The target is a DUF4166 domain-containing protein from Lysobacter.

Target sequence: MDRILSITLFQRLLGAEFFHLAPAIKELHGRHGDFRHAGVASVRRGRGPLKALLARIAGLPPTMEDAPIEVRFNSTADGEVWRRRFGTAAMQSRLRAGDGLLVERLGPCTFGIRLVRIGKELAWTVERARLFGIMQLPATLFDGVRCRESEDEAGRYRFFVEARLPVIGLLIRYEGWLQPADAVTAG

Starting minibinder: NEIIEEYEEILKEYEKQIEELEKEAKKVEFKGSEEEKEEFNMVRSLFYMFSDGFKKFLEKARENGEIDEEEAEEFLKALKLMLEELAELIKKSE

This is the structural model for those sequences.
């Protein structure tokens, strides 16, 4: 058993930068094995039937305000699985390292993401994307994607994700906070 | 190969469904707003783009002798959602 000697995916990708992140971010990305965080999130979908279709194809959650969110993580030496639940809507992604990037497989999409530390916060910058593993998407589609992690005044992990498509505008925005969720119920 | 052939048959069924929806749209003189007509054409175009992509995906799977079924299922899910949206657009325009 070498679990104590293993570093997490995010520690590998960020190296020394990891240790300058806010405590709540380090806590989430420094955990191994199976664990849960829970909190509250709000989701805003862009308007219009085409954006609704694109969001459904990508497996994105519907509009909801102050809804419960749970994220179940499986973190191993080979990568991570994130199972997010916004209210009743599920969204799963698989994460690994590749070419110095965070590679995230979410629904039909595979993203190559550069992790950038900004102060104590963490930004996810999409550098490339493939659809269905074979269709390269134009890089300019992702100029309007902002993904940021931070720590709020209460010391909680916070996330902000906004995806705006060229010309047609907002596809989705979601934000909220998470904290470690105890699996023990009675006791 | 038998799994790939099953996926090809499903794609043929979906292609048959879009052809039927296109005929239905023409027969009833699709009466939606210009915005709804444009959406119909955009979703139809997206369907054919993804359908062509899926054919290439299956060709590559044959060459490699293996198929990522999770990706295949995501392809088919996307095509089915597009068919459902096209059907809804016709229904709303009636």
């Amino acid at each position: 058993m070498d679990r104590i000697l293993s570093i997490t995916l995010f520690q590998r990708l960020l190296g020394a930068e990891f240790f300058h992140l806010a405590p709540a971010i380090k806590e989430l990305h420094g955990r191994h094995g199976d664990f849960r965080h829970a909190g509250v999130a709000s989701v805003r979908r862009g308007r219009g039937p085409l954006k609704a279709l694109l969001a459904r194809i990508a497996g994105l959650p519907p509009t909801m305000e102050d809804a419960p969110i749970e994220v179940r993580f499986n973190s191993t030496a080979d990568g991570e699985v994130w199972r997010r639940r916004f209210g009743t809507a599920a969204m799963q992604s698989r994460l690994r390292a590749g070419d110095g990037l965070l590679v995230e497989r979410l629904g039909p999409c595979t993203f190559g993401i550069r992790l950038v530390r900004i102060g104590k916060e963490l930004a996810w910058t999409v550098e490339r994307a493939r659809l269905f593993g074979i269709m390269q998407l134009p890089a300019t589609l992702f100029d309007g994607v902002r993904c940021r992690e931070s720590e709020d005044e209460a010391g909680r992990y916070r996330f902000f994700v906004e995806a705006r498509l060229p010309v047609i505008g907002l596809l989705i925005r979601y934000e909220g906070w998470l904290q470690p969720a105890d699996a023990v119920t009675a006791g | 190969n038998e799994i790939i052939e099953e996926y090809e048959e499903i794609l043929k069924e979906y292609e048959k469904q879009i052809e039927e929806l296109e005929k239905e749209a023409k027969k009833v003189e699709f009466k939606g707003s210009e915005e709804e007509k444009e959406e119909f054409n955009m979703v139809r175009s997206l369907f054919y783009m993804f359908s062509d992509g899926f054919k290439k995906f299956l060709e590559k799977a044959r060459e490699n002798g293996e198929i990522d079924e999770e990706e295949a299922e995501e392809f088919l899910k996307a095509l089915k959602l597009m068919l459902e949206e096209l059907a809804e657009l016709i229904k709303k325009s009636e």

Nothing here draws on binding measurements; every structure and every effect is a prediction.

Round 1 made L46->I, L81->E and E85->V in the binder, a combination predicted to be deleterious. In the parent, L46 had grazed target L54, L81 had rested against target R56 and I57, and E85 against target L53. The variant could not be placed reliably, though a charge beside nonpolar I57 was one plausible cost.

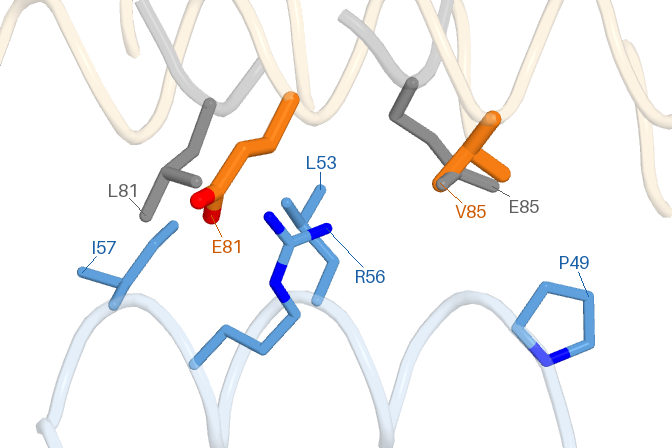
L81->E and E85->V overlaid on the parent's pose near target L53, R56 and I57, with old side chains gray, new ones orange and target residues blue. Here and below, any dashes link polar atoms that lie close in one sampled model; the text goes by what most predictions agree on, which may be fewer bonds.

Round 2 tried A78->L alone, and the prediction was deleterious. The alanine, on the binder's third helix, had sat against target I57. With leucine there was no trustworthy model of the complex, which suggested too little room for a larger side chain.

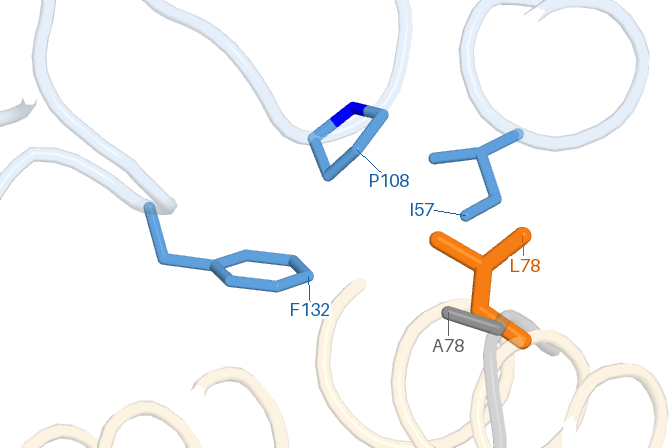
A78->L beside target I57, P108 and F132.

In round 3, E39->Q and F50->Y were together predicted to be deleterious. These second-helix residues had touched target P49 and target L131 and F132, respectively. Tyrosine's hydroxyl may have suited that greasy patch poorly, but the variant's placement was too uncertain to tell.

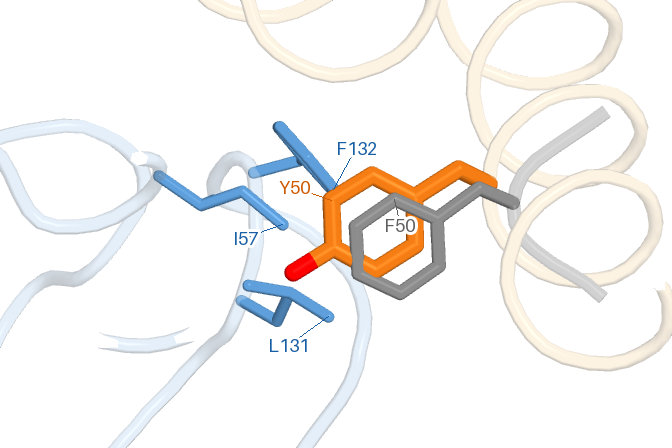
F50->Y near target I57, L131 and F132.

E39->K, G53->R and F75->L, in round 4, were predicted to be strongly deleterious. The mutations reversed a charge next to target P49, put a long, charged side chain where glycine had skimmed target I134 and M135, and removed an aromatic ring from against target F132. Any could have hurt, and no dependable binding mode emerged.

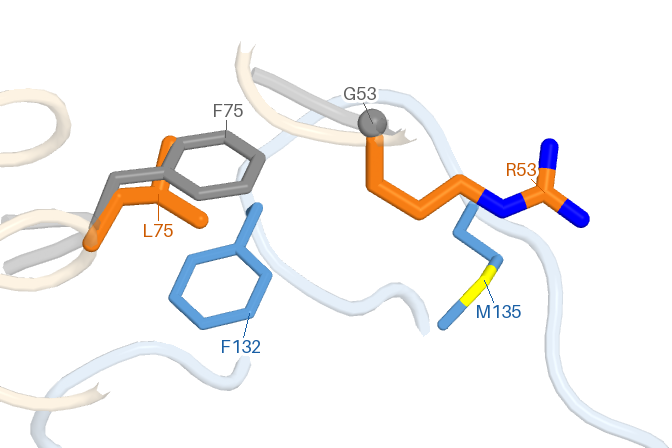
G53->R and F75->L with target F132 and M135.

Round 5 paired E84->R with E85->D, and the predicted effect was strongly deleterious. Binder E84 had formed a salt bridge with target R56, which an arginine would be expected to repel. Aspartate also offered less chain to lay against target L53. These remained inferences, since the variant's position was unresolved.

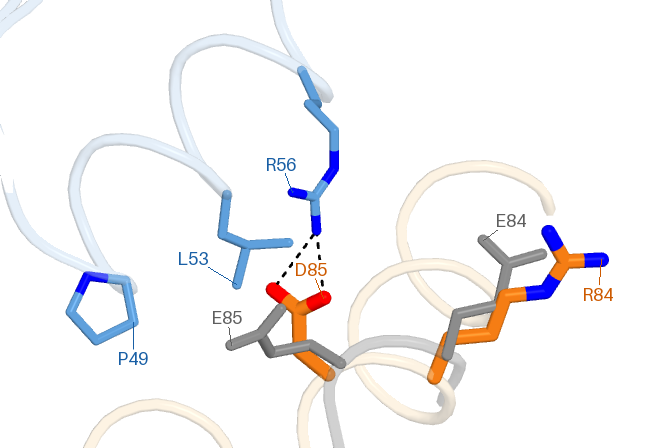
E84->R and E85->D near target P49, L53 and R56.

For round 6, E74->K, M82->I and E85->R drew a strongly deleterious prediction. Binder E74 had lain against target G107 and P108, M82 against target L53 and I57, and E85 against target L53. The new contacts could not be modelled with confidence, but adding positive charge opposite an arginine-rich surface may have been costly.

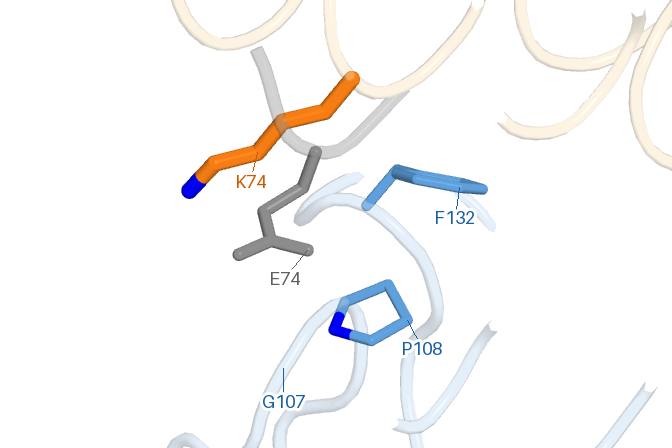
E74->K beside target G107, P108 and F132.

Round 7 introduced E71->L, which was predicted to be beneficial and became the new parent. The glutamate, on the third helix, had made a salt bridge with target R105. Leucine gave that up but still leaned on the arginine and also reached target F132. Covering the aromatic ring was apparently worth more than this charge pair.

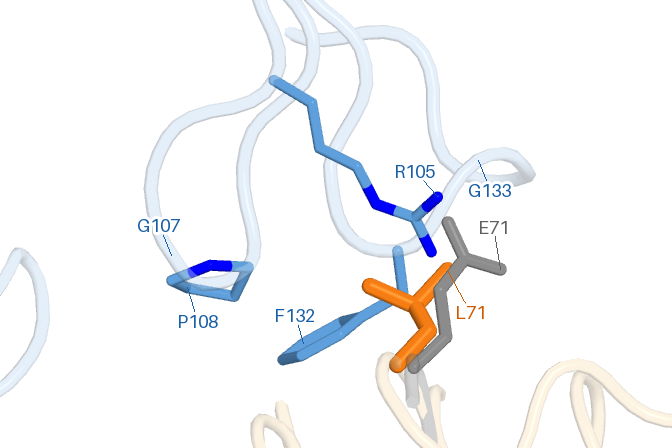
E71->L with target R105, F132 and their neighbors.

Round 8 tested F57->V on the second helix, a mutation predicted to be deleterious. Both side chains touched target I134, though the smaller valine presumably covered it less well. Elsewhere, binder L71 lost its contact with target R105.

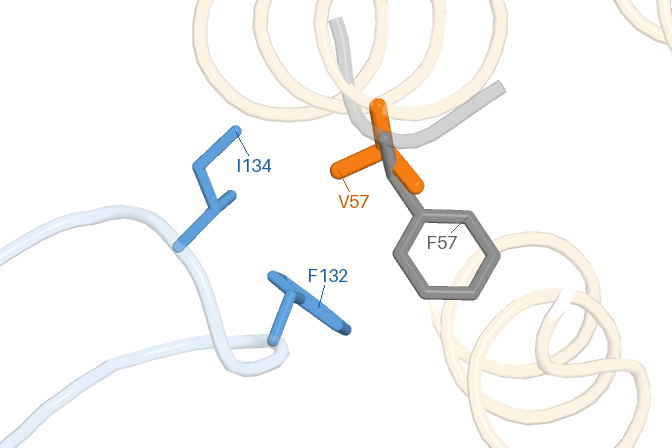
F57->V near target F132 and I134.

The round 9 pair, F50->I and L71->N, was predicted to be beneficial, and both were carried forward. Isoleucine kept the contact with target F132 while letting go of L131. Asparagine also stayed against F132 and hydrogen-bonded to target R105, perhaps a good compromise for a site between a ring and a charge. Binder M42, E70 and E74 gained contacts with target L50, R105 and F132, respectively. Neither mutation could be credited separately.

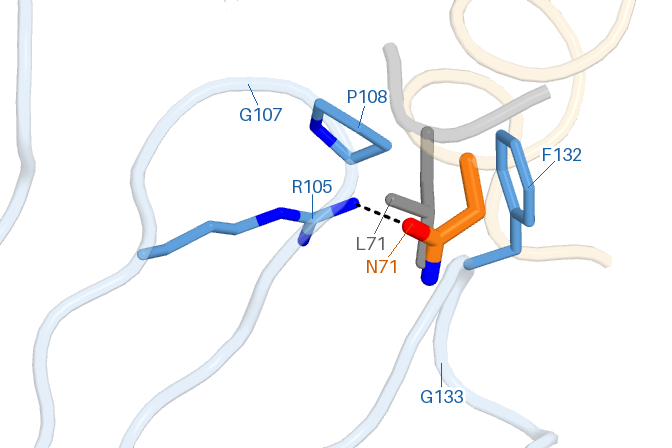
L71->N with target R105, F132 and G133.

Round 10 made F75->V, with a strongly deleterious predicted result. The phenylalanine had spanned target F132 and I134, whereas valine reached only F132. The size of the penalty suggested that the broad ring filled space that a short, branched side chain could not.

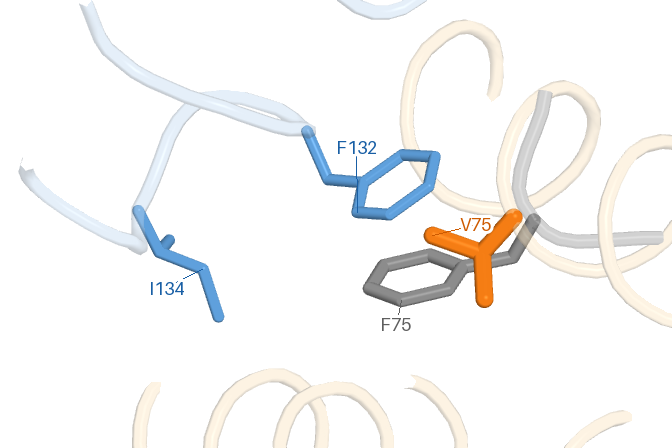
F75->V beside target F132 and I134.

In round 11, M42->R with E74->F was predicted to be neutral, so the parent stayed. Arginine only brushed target L50, where methionine had made firmer contact, and phenylalanine met the same target residues as the glutamate: G107, P108 and F132. Binder I50 picked up target M135 while binder M82 lost target I57, so gains and losses may have cancelled.

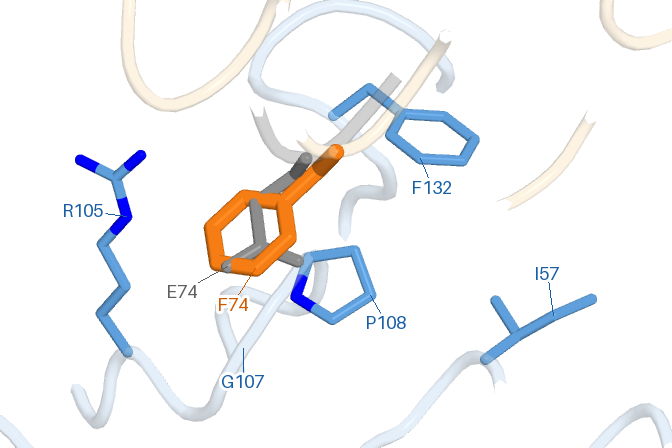
E74->F near target G107, P108 and F132.

Round 12 combined G53->L, E74->W and K77->R; the set was predicted to be beneficial and was adopted. The binder's new leucine settled against target I134 and M135, nonpolar residues that glycine had no side chain to cover. Tryptophan extended position 74's contacts to target A58 and G59. Arginine hydrogen-bonded to the backbone of target R56, which lysine had only skirted. The gain belonged to the trio, and came although binder F75 lost target I134 and binder A78 lost target F132.

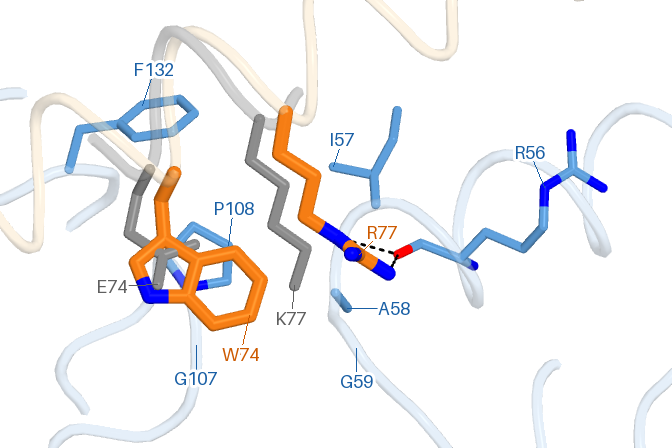
E74->W and K77->R with target R56, A58, G59, P108 and F132.

R77->W and E85->W followed in round 13 and were predicted to be deleterious. W77 kept the hydrogen bond to the backbone of target R56 and added bonding and packing with target I57. W85 touched target A52 as well as L53, and binder L81 also reached that leucine. The contacts grew, so they did not explain the setback.

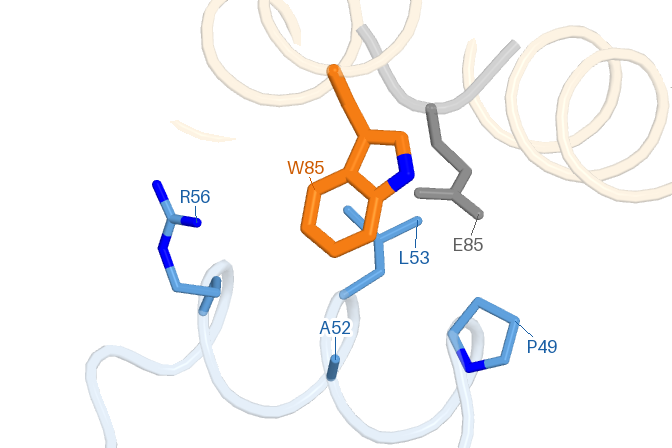
E85->W near target P49, A52, L53 and R56.

Round 14's E38->K was neutral in the predictions and was not kept. Neither side chain at this second-helix position engaged the target consistently, which probably explained why reversing the charge mattered so little.

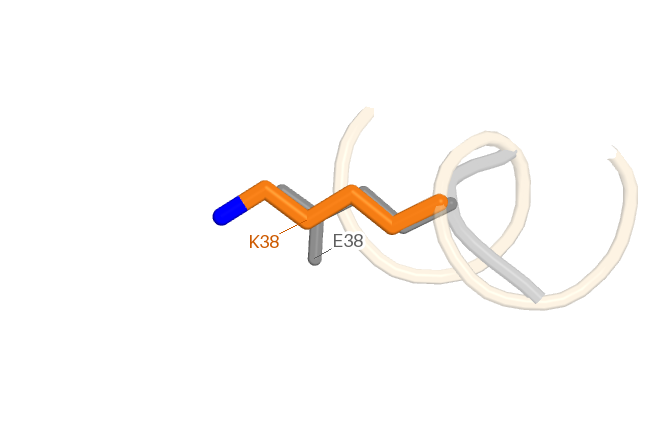
E38->K, with no target residue close enough to draw.

Round 15 brought E36->D and W74->E, and the predicted effect was neutral, leaving the parent in place. Position 36 made no lasting target contact either way. Glutamate at 74 gave up target A58 and G59 but held G107, P108 and F132, while binder R77 and A78 gained contacts with target I57 and F132, respectively. The tryptophan therefore looked dispensable, hinting that round 12's gain owed more to the other mutations.

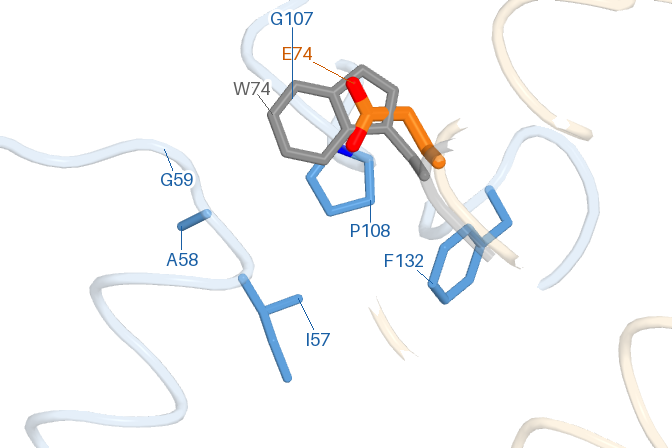
W74->E with target A58, G59, G107, P108 and F132.

In round 16, G32->S and E85->F were predicted to be beneficial, giving a new parent. Loop position 32 stayed clear of the target. Phenylalanine kept the contact with target L53 and added P49, which binder E39 no longer touched. A ring against these nonpolar residues was the likelier source of the gain, though it was not tested alone, and the larger tryptophan had been part of a deleterious pair.

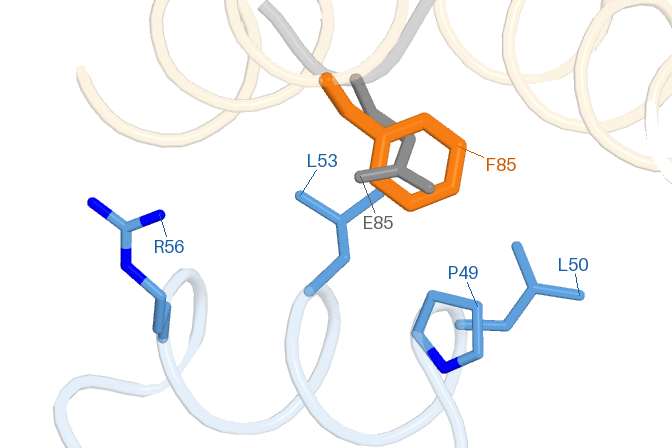
E85->F beside target P49, L50, L53 and R56.

Round 17 tried M42->E and A61->S, which were predicted to be neutral and were left out. Methionine and glutamate alike only grazed target L50, and position 61 had no regular target partner, so the interface had little to gain or lose.

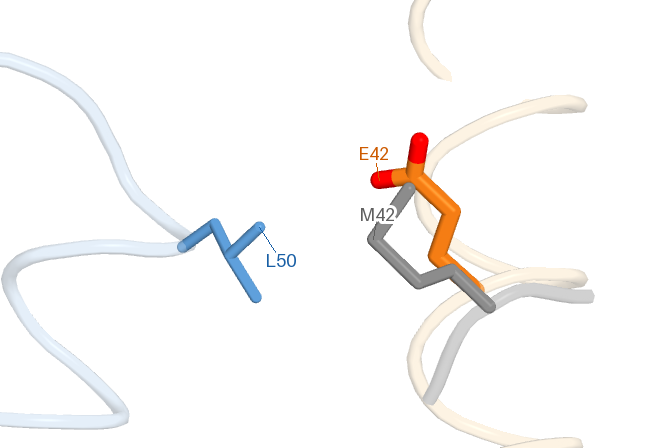
M42->E near target L50.

The best design overall came from round 16. It carried G32->S, F50->I, G53->L, E71->N, E74->W, K77->R and E85->F, and was predicted to be far better than the start, with a confidently modelled interface.

Final minibinder: NEIIEEYEEILKEYEKQIEELEKEAKKVEFKSSEEEKEEFNMVRSLFYMISDLFKKFLEKARENGEIDEENAEWFLRALKLMLEFLAELIKKSE

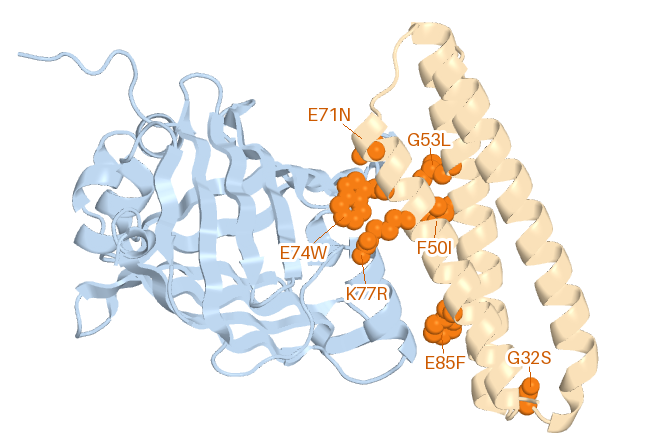
The final complex, with the target pale blue, the binder pale orange and side chains that differ from the start as orange spheres.

For this target, the predictions favored nonpolar cover on two patches. Around target F132, I134 and M135, the binder used I50, L53, F57 and F75, and the best evidence was for keeping large rings at 57 and 75. Along the target helix bearing P49, L53 and I57, it used V43, a small A78, L81 and F85.

Polar groups suited the edges. Binder D68 and E70 paired with target R105, E70 also with R94, and E84 with R56, while binder R77 hydrogen-bonded to the backbone of target R56 and I57. Position 71 did well with an uncharged side chain that reached target F132, whose backbone the asparagine hydrogen-bonded in the final model. Position 74 accepted either glutamate or an aromatic against target G107 and P108, and binder positions 36, 38, 42 and 61 seemed to matter little.

The predictions argued against enlarging binder A78 or shrinking F57 or F75. Less certainly, because these mutations came in groups, they disfavored a charge at 81, positive residues at 74, 84 or 85 facing the target's arginine-rich surface, and tryptophans at both 77 and 85.